# Fitting a nanobody to a helical face of a RelE/ParE family toxin

This site poses a problem of mixed chemistry. Its helices display tyrosine rings and leucines beside acidic side chains, so a binder has to cover greasy surface while leaving the nearby polar groups with partners or access to water. The target is a type II toxin-antitoxin system RelE/ParE family toxin from Bacteroidota, and the binder is a nanobody. All structures and binding effects here are computed, not measured.

Target sequence: MRNYYFSRKALSDISKIYEYTYLQWSESQADKYYKLLINYCILISKNPHLGKKYDKIIPGLLGYHTKHHIIFYNIINENKIEIIRILGREMDLKNRLKKDNL

Starting nanobody: QVQLQESGGGLVQSGGSLRLSCAASRNIYAFIAIGWYRQAPGNQRELVASITFSGKTNYVDSVKGRFTISRDIAENTVYLQMNSLNPEDTAVYYCKGHIIISGLLYPYWGKGTQVTVSS

The two are predicted to dock like this:
């Protein structure tokens, strides 16, 4: 029973976040942060309208802001979301999101 | 079933070399990271070296320049080449990998292989 799933690019995003944390800090910190991001994904799947609207970039796109990252997602149906991207807050979000569409 | 199987341990004289192998039951690109850990009697298990899915490597200071982690994608195997061994390298060596299954991160440990370095 999965209320969310990762797009291919979102899976790559979270994997790179894990790798960065693993190399810069520790395996323990990488495990903890990965679990935190997963817990946010679970929270969003139960409360899909928590995110800010990003309709000006991509119609229907939502973004849930955390301390270090924004979890971008679409609502698929009543109880299912797709995690589109997980991007750092300081990144050029418009170009990162639109660049993948082209 | 995800499985990791170590081999290549044994008894070696100080200054000698061994190559450990960690064979994975899945494509090693499925693992975010695969690492070698060791545990000497009375000590905590400690990281020795690791390799990430992108091929980046990391080593603890005590083995830098002596140990090399590498991988063979076609054989689904991660290696630890251990050179200039000394008695303080004596330990059980474990392979550990992390894999994502259905969006969840799972750790997997091998059973370990004994490395004994005599003076």
């Amino acid at each position: 029973m999965r209320n969310y799933y990762f797009s291919r690019k979102a899976l790559s995003d979270i994997s790179k976040i894990y790798e960065y944390t693993y190399l810069q800090w520790s395996e323990s910190q990488a495990d903890k942060y990965y679990k935190l991001l997963i817990n946010y994904c679970i929270l969003i799947s139960k409360n899909p309208h928590l995110g800010k609207k990003y309709d000006k970039i991509i119609p229907g796109l939502l973004g849930y802001h955390t301390k270090h990252h924004i979890i971008f997602y679409n609502i698929i149906n009543e109880n299912k979301i797709e995690i589109i991207r997980i991007l750092g807050r300081e990144m050029d979000l418009k170009n990162r999101l639109k660049k993948d569409n082209l | 079933q995800v499985q990791l199987q170590e081999s290549g341990g044994g008894l070696v004289q100080s200054g000698g070399s061994l190559r450990l192998s960690c064979a994975a039951s899945r494509n090693i690109y499925a693992f975010i990271a695969i690492g070698w850990y060791r545990q000497a009697p009375g000590n905590q298990r400690e990281l020795v070296a690791s390799i990430t899915f992108s091929g980046k490597t990391n080593y603890v200071d005590s083995v830098k320049g002596r140990f090399t982690i590498s991988r063979d994608i076609a054989e689904n195997t991660v290696y630890l080449q251990m050179n200039s061994l000394n008695p303080e390298d004596t330990a059980v060596y474990y392979c550990k990998g992390h894999i994502i299954i259905s969006g969840l991160l799972y750790p997997y440990w091998g059973k370990g292989t004994q490395v004994t370095v005599s003076s």

Numbering runs sequentially along each chain, without an antibody scheme. In the starting model, the nanobody's CDR1 lies against target Tyr18 and Tyr22, and CDR2 covers the stretch from Ser15 to Leu23. CDR3 reaches Glu27, Tyr34 and their surroundings, while framework Tyr37 also hydrogen-bonds to Glu27. Each trial makes one swap in the current lead, the best design up to that point.

## Trial 1: Leu104Met

If Leu104Met goes ahead, the current lead is predicted to be matched as a binder. This CDR3 leucine rests against target Arg2, whereas methionine only grazes target Tyr34. Giving up the Arg2 contact has no clear cost, which suggests it contributes little. Leucine stays.

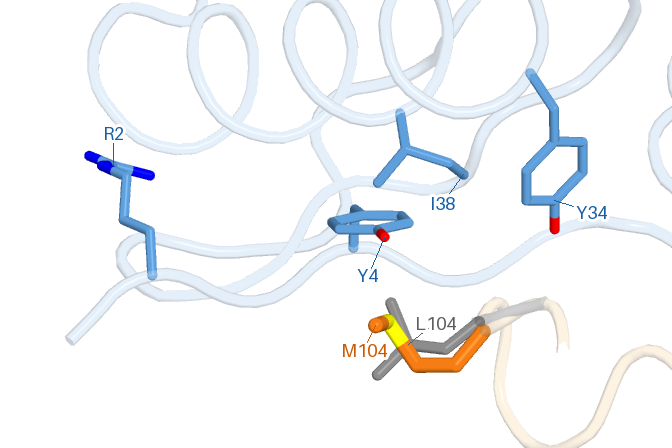
Leu104Met near target Arg2, Tyr4, Tyr34 and Ile38, with the old side chain in gray, the new one in orange and target residues in blue. Only one of the repeated predictions is pictured each time, with dashes for its possible hydrogen bonds; the description keeps to bonds found in a majority of the models.

## Trial 2: Thr52Lys

With Thr52Lys introduced, predicted binding weakens sharply. In CDR2, Thr52 hydrogen-bonds to target Glu19 and fits against both Glu19 and Leu23. The lysine variant cannot be placed reliably on the target, so its contacts are unknown. A positive charge beside glutamate looks attractive, but a long side chain probably cannot fit where the compact threonine does. The swap is dropped.

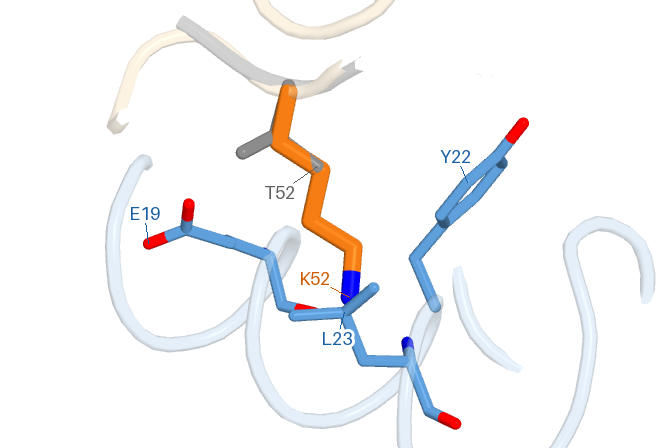
Thr52Lys laid onto the earlier design's pose, with target Glu19, Tyr22 and Leu23.

## Trial 3: His98Thr

The His98Thr variant, built from the current lead, is the stronger binder in the prediction. His98 in CDR3 lies against target Glu27 and hydrogen-bonds to it, while threonine only brushes Glu27 and Tyr18. The contacts do not explain the gain. Possibly the smaller residue eases crowding around a carboxylate already served by the nanobody's Tyr37 and Lys96. This variant becomes the current lead.

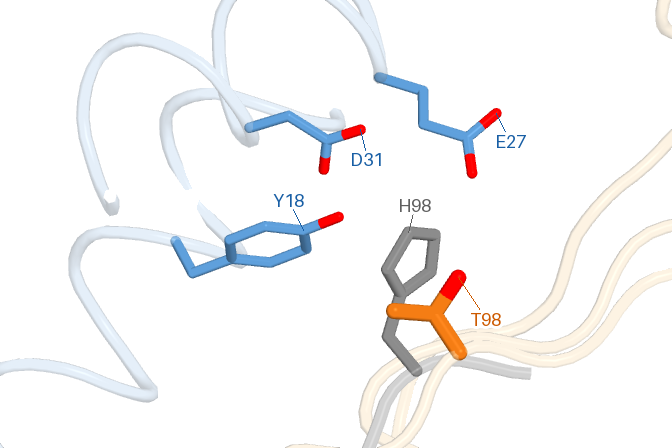
His98Thr with target Tyr18, Glu27 and Asp31.

## Trial 4: Ala33Val

The nanobody bearing Ala33Val is predicted to engage the target more tightly than the current lead does. Both residues at this CDR1 position sit against target Tyr22. Valine's extra methyl groups plausibly cover the ring more fully, improving an existing hydrophobic contact. Val33 is carried forward alongside Thr98.

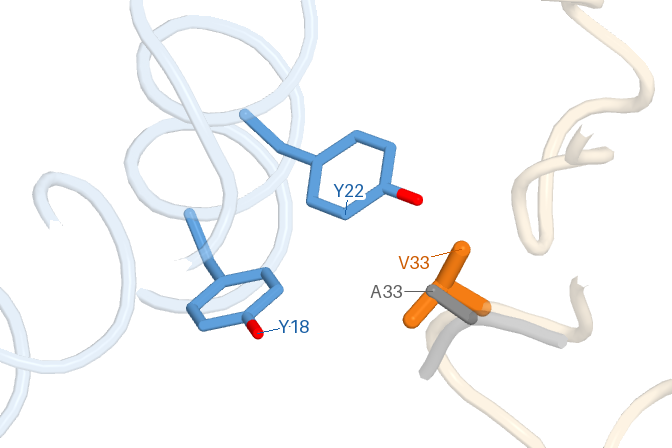
Ala33Val with target Tyr18 and Tyr22.

## Trial 5: Ser102Glu

Given Ser102Glu, the nanobody is expected to bind no differently. Ser102 in CDR3 makes a backbone hydrogen bond to target Arg2, and glutamate holds no lasting contact with the target. Opposite charges in the same neighborhood do not guarantee a salt bridge, and the lost bond appears dispensable. Serine is retained.

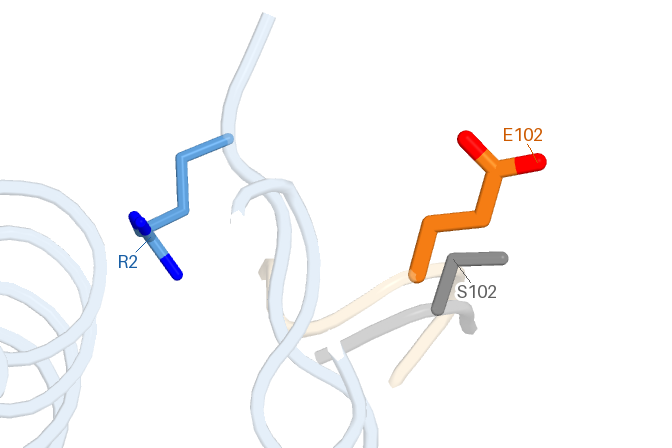
Ser102Glu with target Arg2.

## Trial 6: Gly103Ala

If Gly103Ala goes ahead, the variant and the current lead come out about even in predicted binding. This CDR3 position hydrogen-bonds to target Tyr34 through its backbone, and alanine preserves that bond. The loop seems to accommodate a methyl group without profiting from it. Glycine stays.

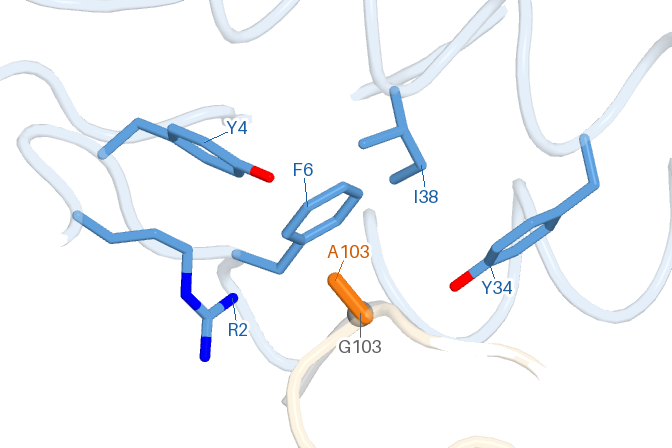
Gly103Ala with target Arg2, Tyr4, Phe6, Tyr34 and Ile38.

## Trial 7: Leu105Thr

Introducing Leu105Thr weakens predicted binding. Leu105 in CDR3 spans target Tyr18, Asp31 and Tyr34, but threonine reaches only Tyr34. The backbone bond from the nanobody's Ser102 to target Arg2 also disappears. A shorter, more polar side chain is probably a poorer cover for this largely aromatic patch. The swap is not kept.

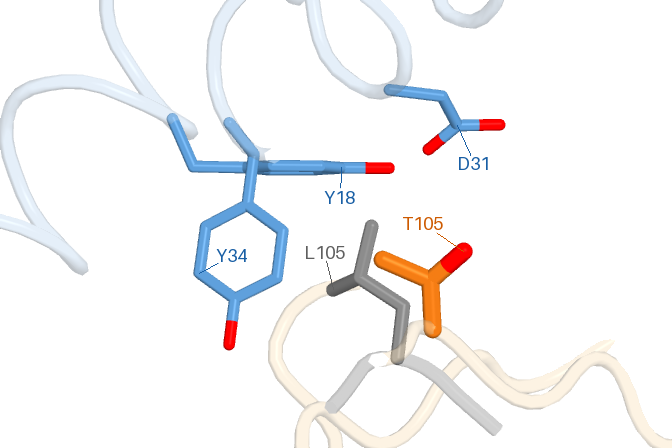
Leu105Thr with target Tyr18, Asp31 and Tyr34.

## Trial 8: Leu105Tyr

The Leu105Tyr variant is modelled as a weaker binder than the current lead. Tyrosine lies against target Asp31 and hydrogen-bonds to it, but gives up leucine's contacts with Tyr18 and Tyr34. The nanobody's Ile100 picks up contact with Tyr18. The new bond apparently does not make up for leaving the two rings, and Leu105 remains.

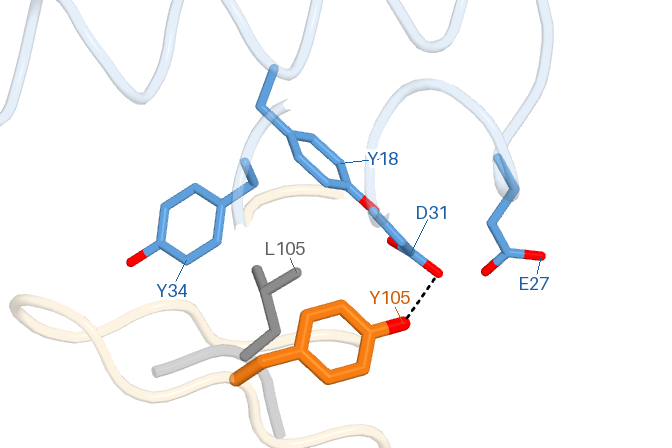
Leu105Tyr with target Tyr18, Glu27, Asp31 and Tyr34.

## Trial 9: Leu105Val

The nanobody bearing Leu105Val is predicted to hold the target about as tightly as the current lead does. Valine keeps target Asp31 and Tyr34 but lets go of Tyr18, which the nanobody's Ile100 now touches. The Ser102 backbone bond to target Arg2 is lost, as it is with threonine, so that loss alone is unlikely to explain the threonine result.

Valine and threonine have similar shapes, and their different outcomes suggest that position 105 prefers an aliphatic side chain with no hydroxyl. With no gain on offer, the lead keeps leucine.

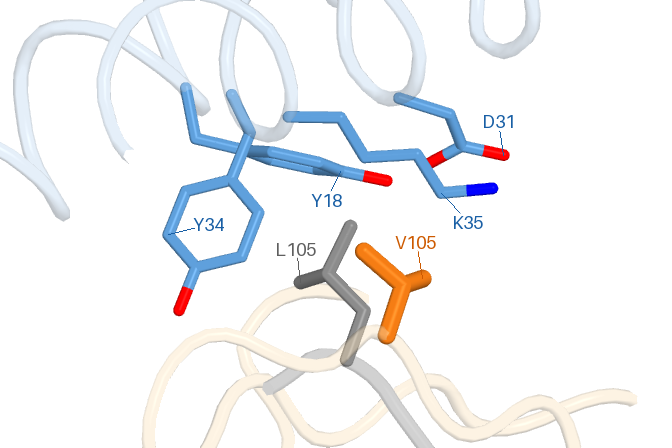
Leu105Val with target Tyr18, Asp31, Tyr34 and Lys35.

## Trial 10: Phe53Tyr

Given Phe53Tyr, the nanobody will likely bind much as before, according to the prediction. Phe53 in CDR2 lies across target Ser15, Lys16 and Glu19. Tyrosine keeps Ser15 and Glu19, loses Lys16 and finds no hydrogen-bond partner on the target. The shared ring seems to do the work, and phenylalanine stays.

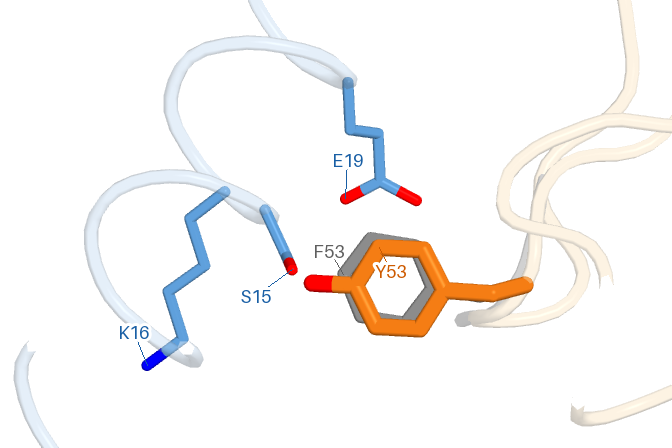
Phe53Tyr with target Ser15, Lys16 and Glu19.

## Trial 11: Ile100Trp

If Ile100Trp goes ahead, the current lead remains the better binder by prediction. Ile100 in CDR3 rests on target Tyr34, and tryptophan extends that contact to Leu11 and Ile14. Elsewhere, the nanobody's Leu104 gains a backbone hydrogen bond to Tyr34, while Leu105 loses touch with target Asp31.

The broader contact does not account for the decline. The bulky ring may force the loop into a less favorable arrangement. The swap is set aside.

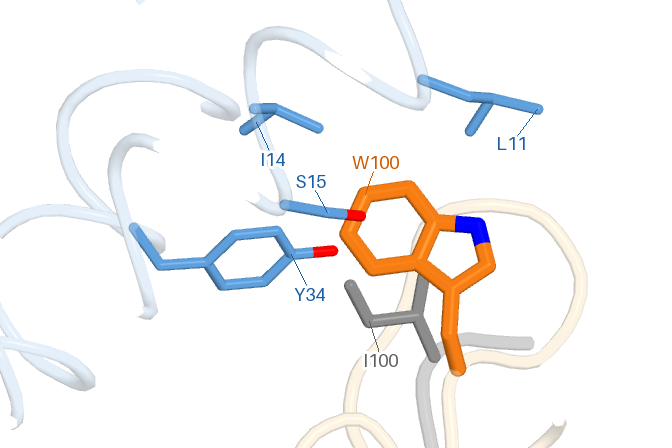
Ile100Trp with target Leu11, Ile14, Ser15 and Tyr34.

## Trial 12: Ile100Gln

With Ile100Gln introduced, predicted binding improves. Isoleucine's nonpolar contact with target Tyr34 gives way to hydrogen bonds with Ser15 and Tyr34. Glutamine's amide can both donate and accept, which suits a spot flanked by hydroxyl groups and probably explains the gain. The nanobody's Leu105 loses target Asp31 here too, so that change alone is unlikely to be tryptophan's problem. Gln100 joins the current lead.

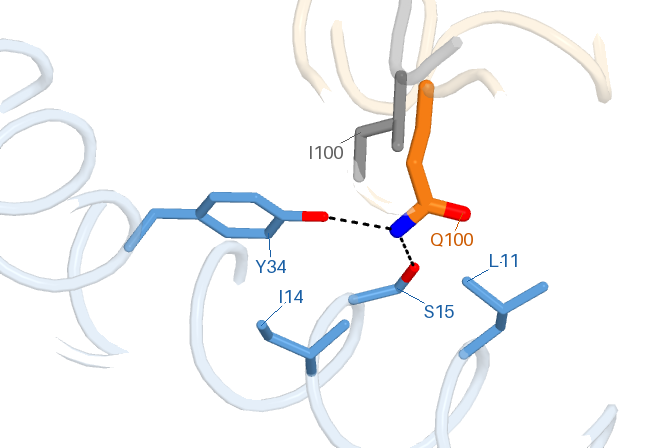
Ile100Gln with target Leu11, Ile14, Ser15 and Tyr34.

## Trial 13: Gln100Ala

The Gln100Ala variant, built from the new lead, is computed to be the weaker binder. Alanine touches target Tyr34 but cannot make glutamine's hydrogen bonds. The nanobody's Gly103 also loses its backbone bond to Tyr34, although Leu105 regains target Asp31. This supports the inference that glutamine helps through its polar bonds, and that simply removing bulk is not enough. Gln100 stays.

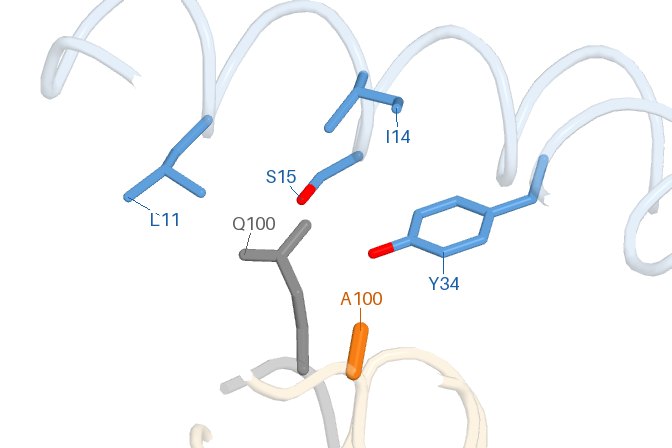
Gln100Ala with target Leu11, Ile14, Ser15 and Tyr34.

## Trial 14: Gly103Ala alongside Gln100

The nanobody bearing Gly103Ala, now with Gln100 present, is expected to engage the target as tightly as the current lead does. The backbone bond to target Tyr34 again survives, and this time alanine also touches target Phe6. That added contact brings no clear benefit, so glycine is retained.

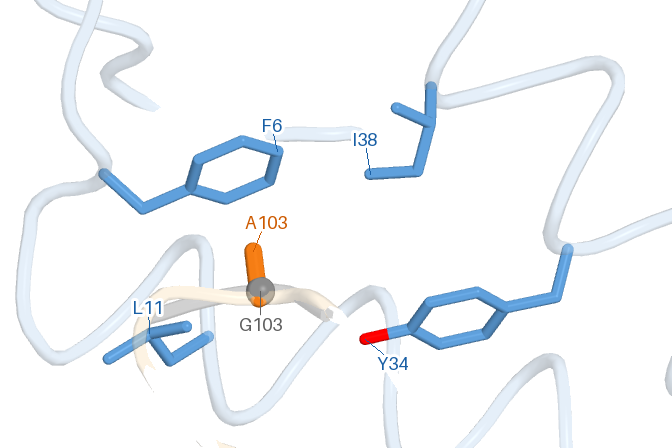
Gly103Ala with target Phe6, Leu11, Tyr34 and Ile38.

## Trial 15: Ser102Gly

Given Ser102Gly, the nanobody shows no clear change in predicted binding. In the current lead, Ser102 only skims target Arg2, Phe6 and Leu11. Glycine forms a backbone hydrogen bond to Arg2. Losing such a bond in the glutamate trial makes as little difference as gaining it here, which suggests this edge of the site is peripheral. Serine stays.

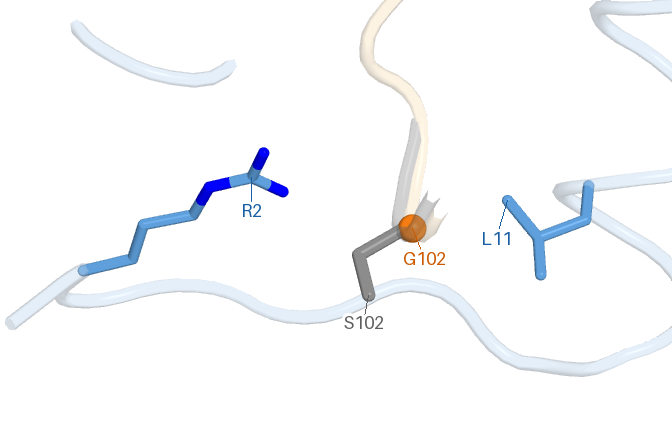
Ser102Gly with target Arg2 and Leu11.

## Trial 16: Asn58Lys

If Asn58Lys goes ahead, the current lead is matched in predicted binding. Asn58 in CDR2 makes only glancing contact with target Tyr22 and Leu23. Lysine lies along Tyr22 and hydrogen-bonds to the backbone of target Tyr22 and Trp25. The cost of immobilizing a flexible side chain and stripping water from its charge may offset those bonds. The swap is not adopted.

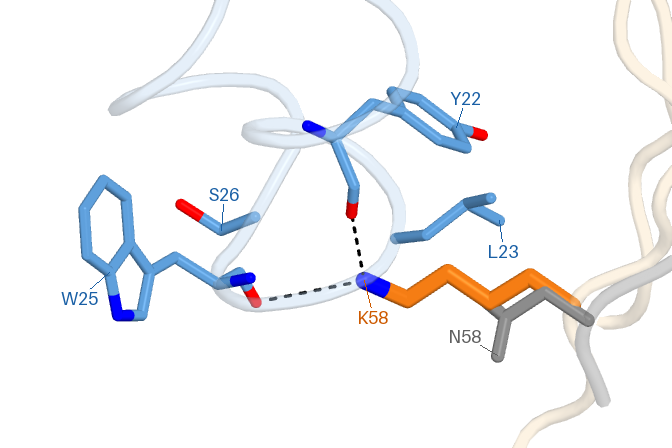
Asn58Lys with target Tyr22, Leu23, Trp25 and Ser26.

## The resulting design

The best design overall carries Ala33Val, His98Thr and Ile100Gln. It is predicted to bind far better than the starting nanobody, and its interface is modelled with confidence.

Final nanobody: QVQLQESGGGLVQSGGSLRLSCAASRNIYAFIVIGWYRQAPGNQRELVASITFSGKTNYVDSVKGRFTISRDIAENTVYLQMNSLNPEDTAVYYCKGTIQISGLLYPYWGKGTQVTVSS

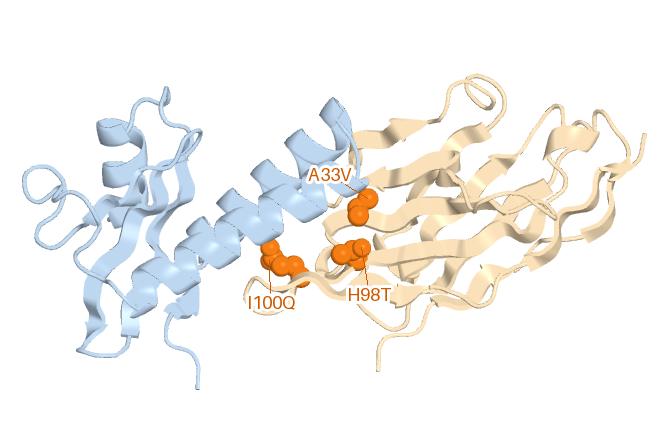
The whole final complex, with the target in pale blue, the nanobody in pale orange and the side chains that differ from the start as orange spheres.

## What this target wants from a binder

The predictions favor compact aliphatic side chains against the target's tyrosine rings: valine at nanobody position 33 for Tyr22, and leucine at 105 for Tyr18 and Tyr34, with valine an acceptable substitute. At position 100 they favor glutamine, which links target Ser15 and Tyr34 by hydrogen bonds. At 98, threonine is preferred to histidine.

The target's glutamates are met by polar partners. Nanobody Thr52, Ser54 and Lys56 surround Glu19, while Tyr37 and Lys96 hold Glu27. Ser50 bonds to target Tyr22, Ile32 lies against Ser15 and Tyr18, and Phe53 covers Ser15, Lys16 and Glu19, with tyrosine serving about equally. Of these nanobody positions, only 52 and 53 are tested, so the others' roles rest on the modelled structure.

The predictions argue most strongly against lysine at 52, and also against threonine or tyrosine at 105 and tryptophan or alanine at 100. The swaps tried at 58, 102, 103 and 104 make little difference, though both residues tried at 103 keep the backbone bond to target Tyr34. Across this site, the predictions favor a side chain matched in size and polarity to its surroundings over one that merely adds contacts.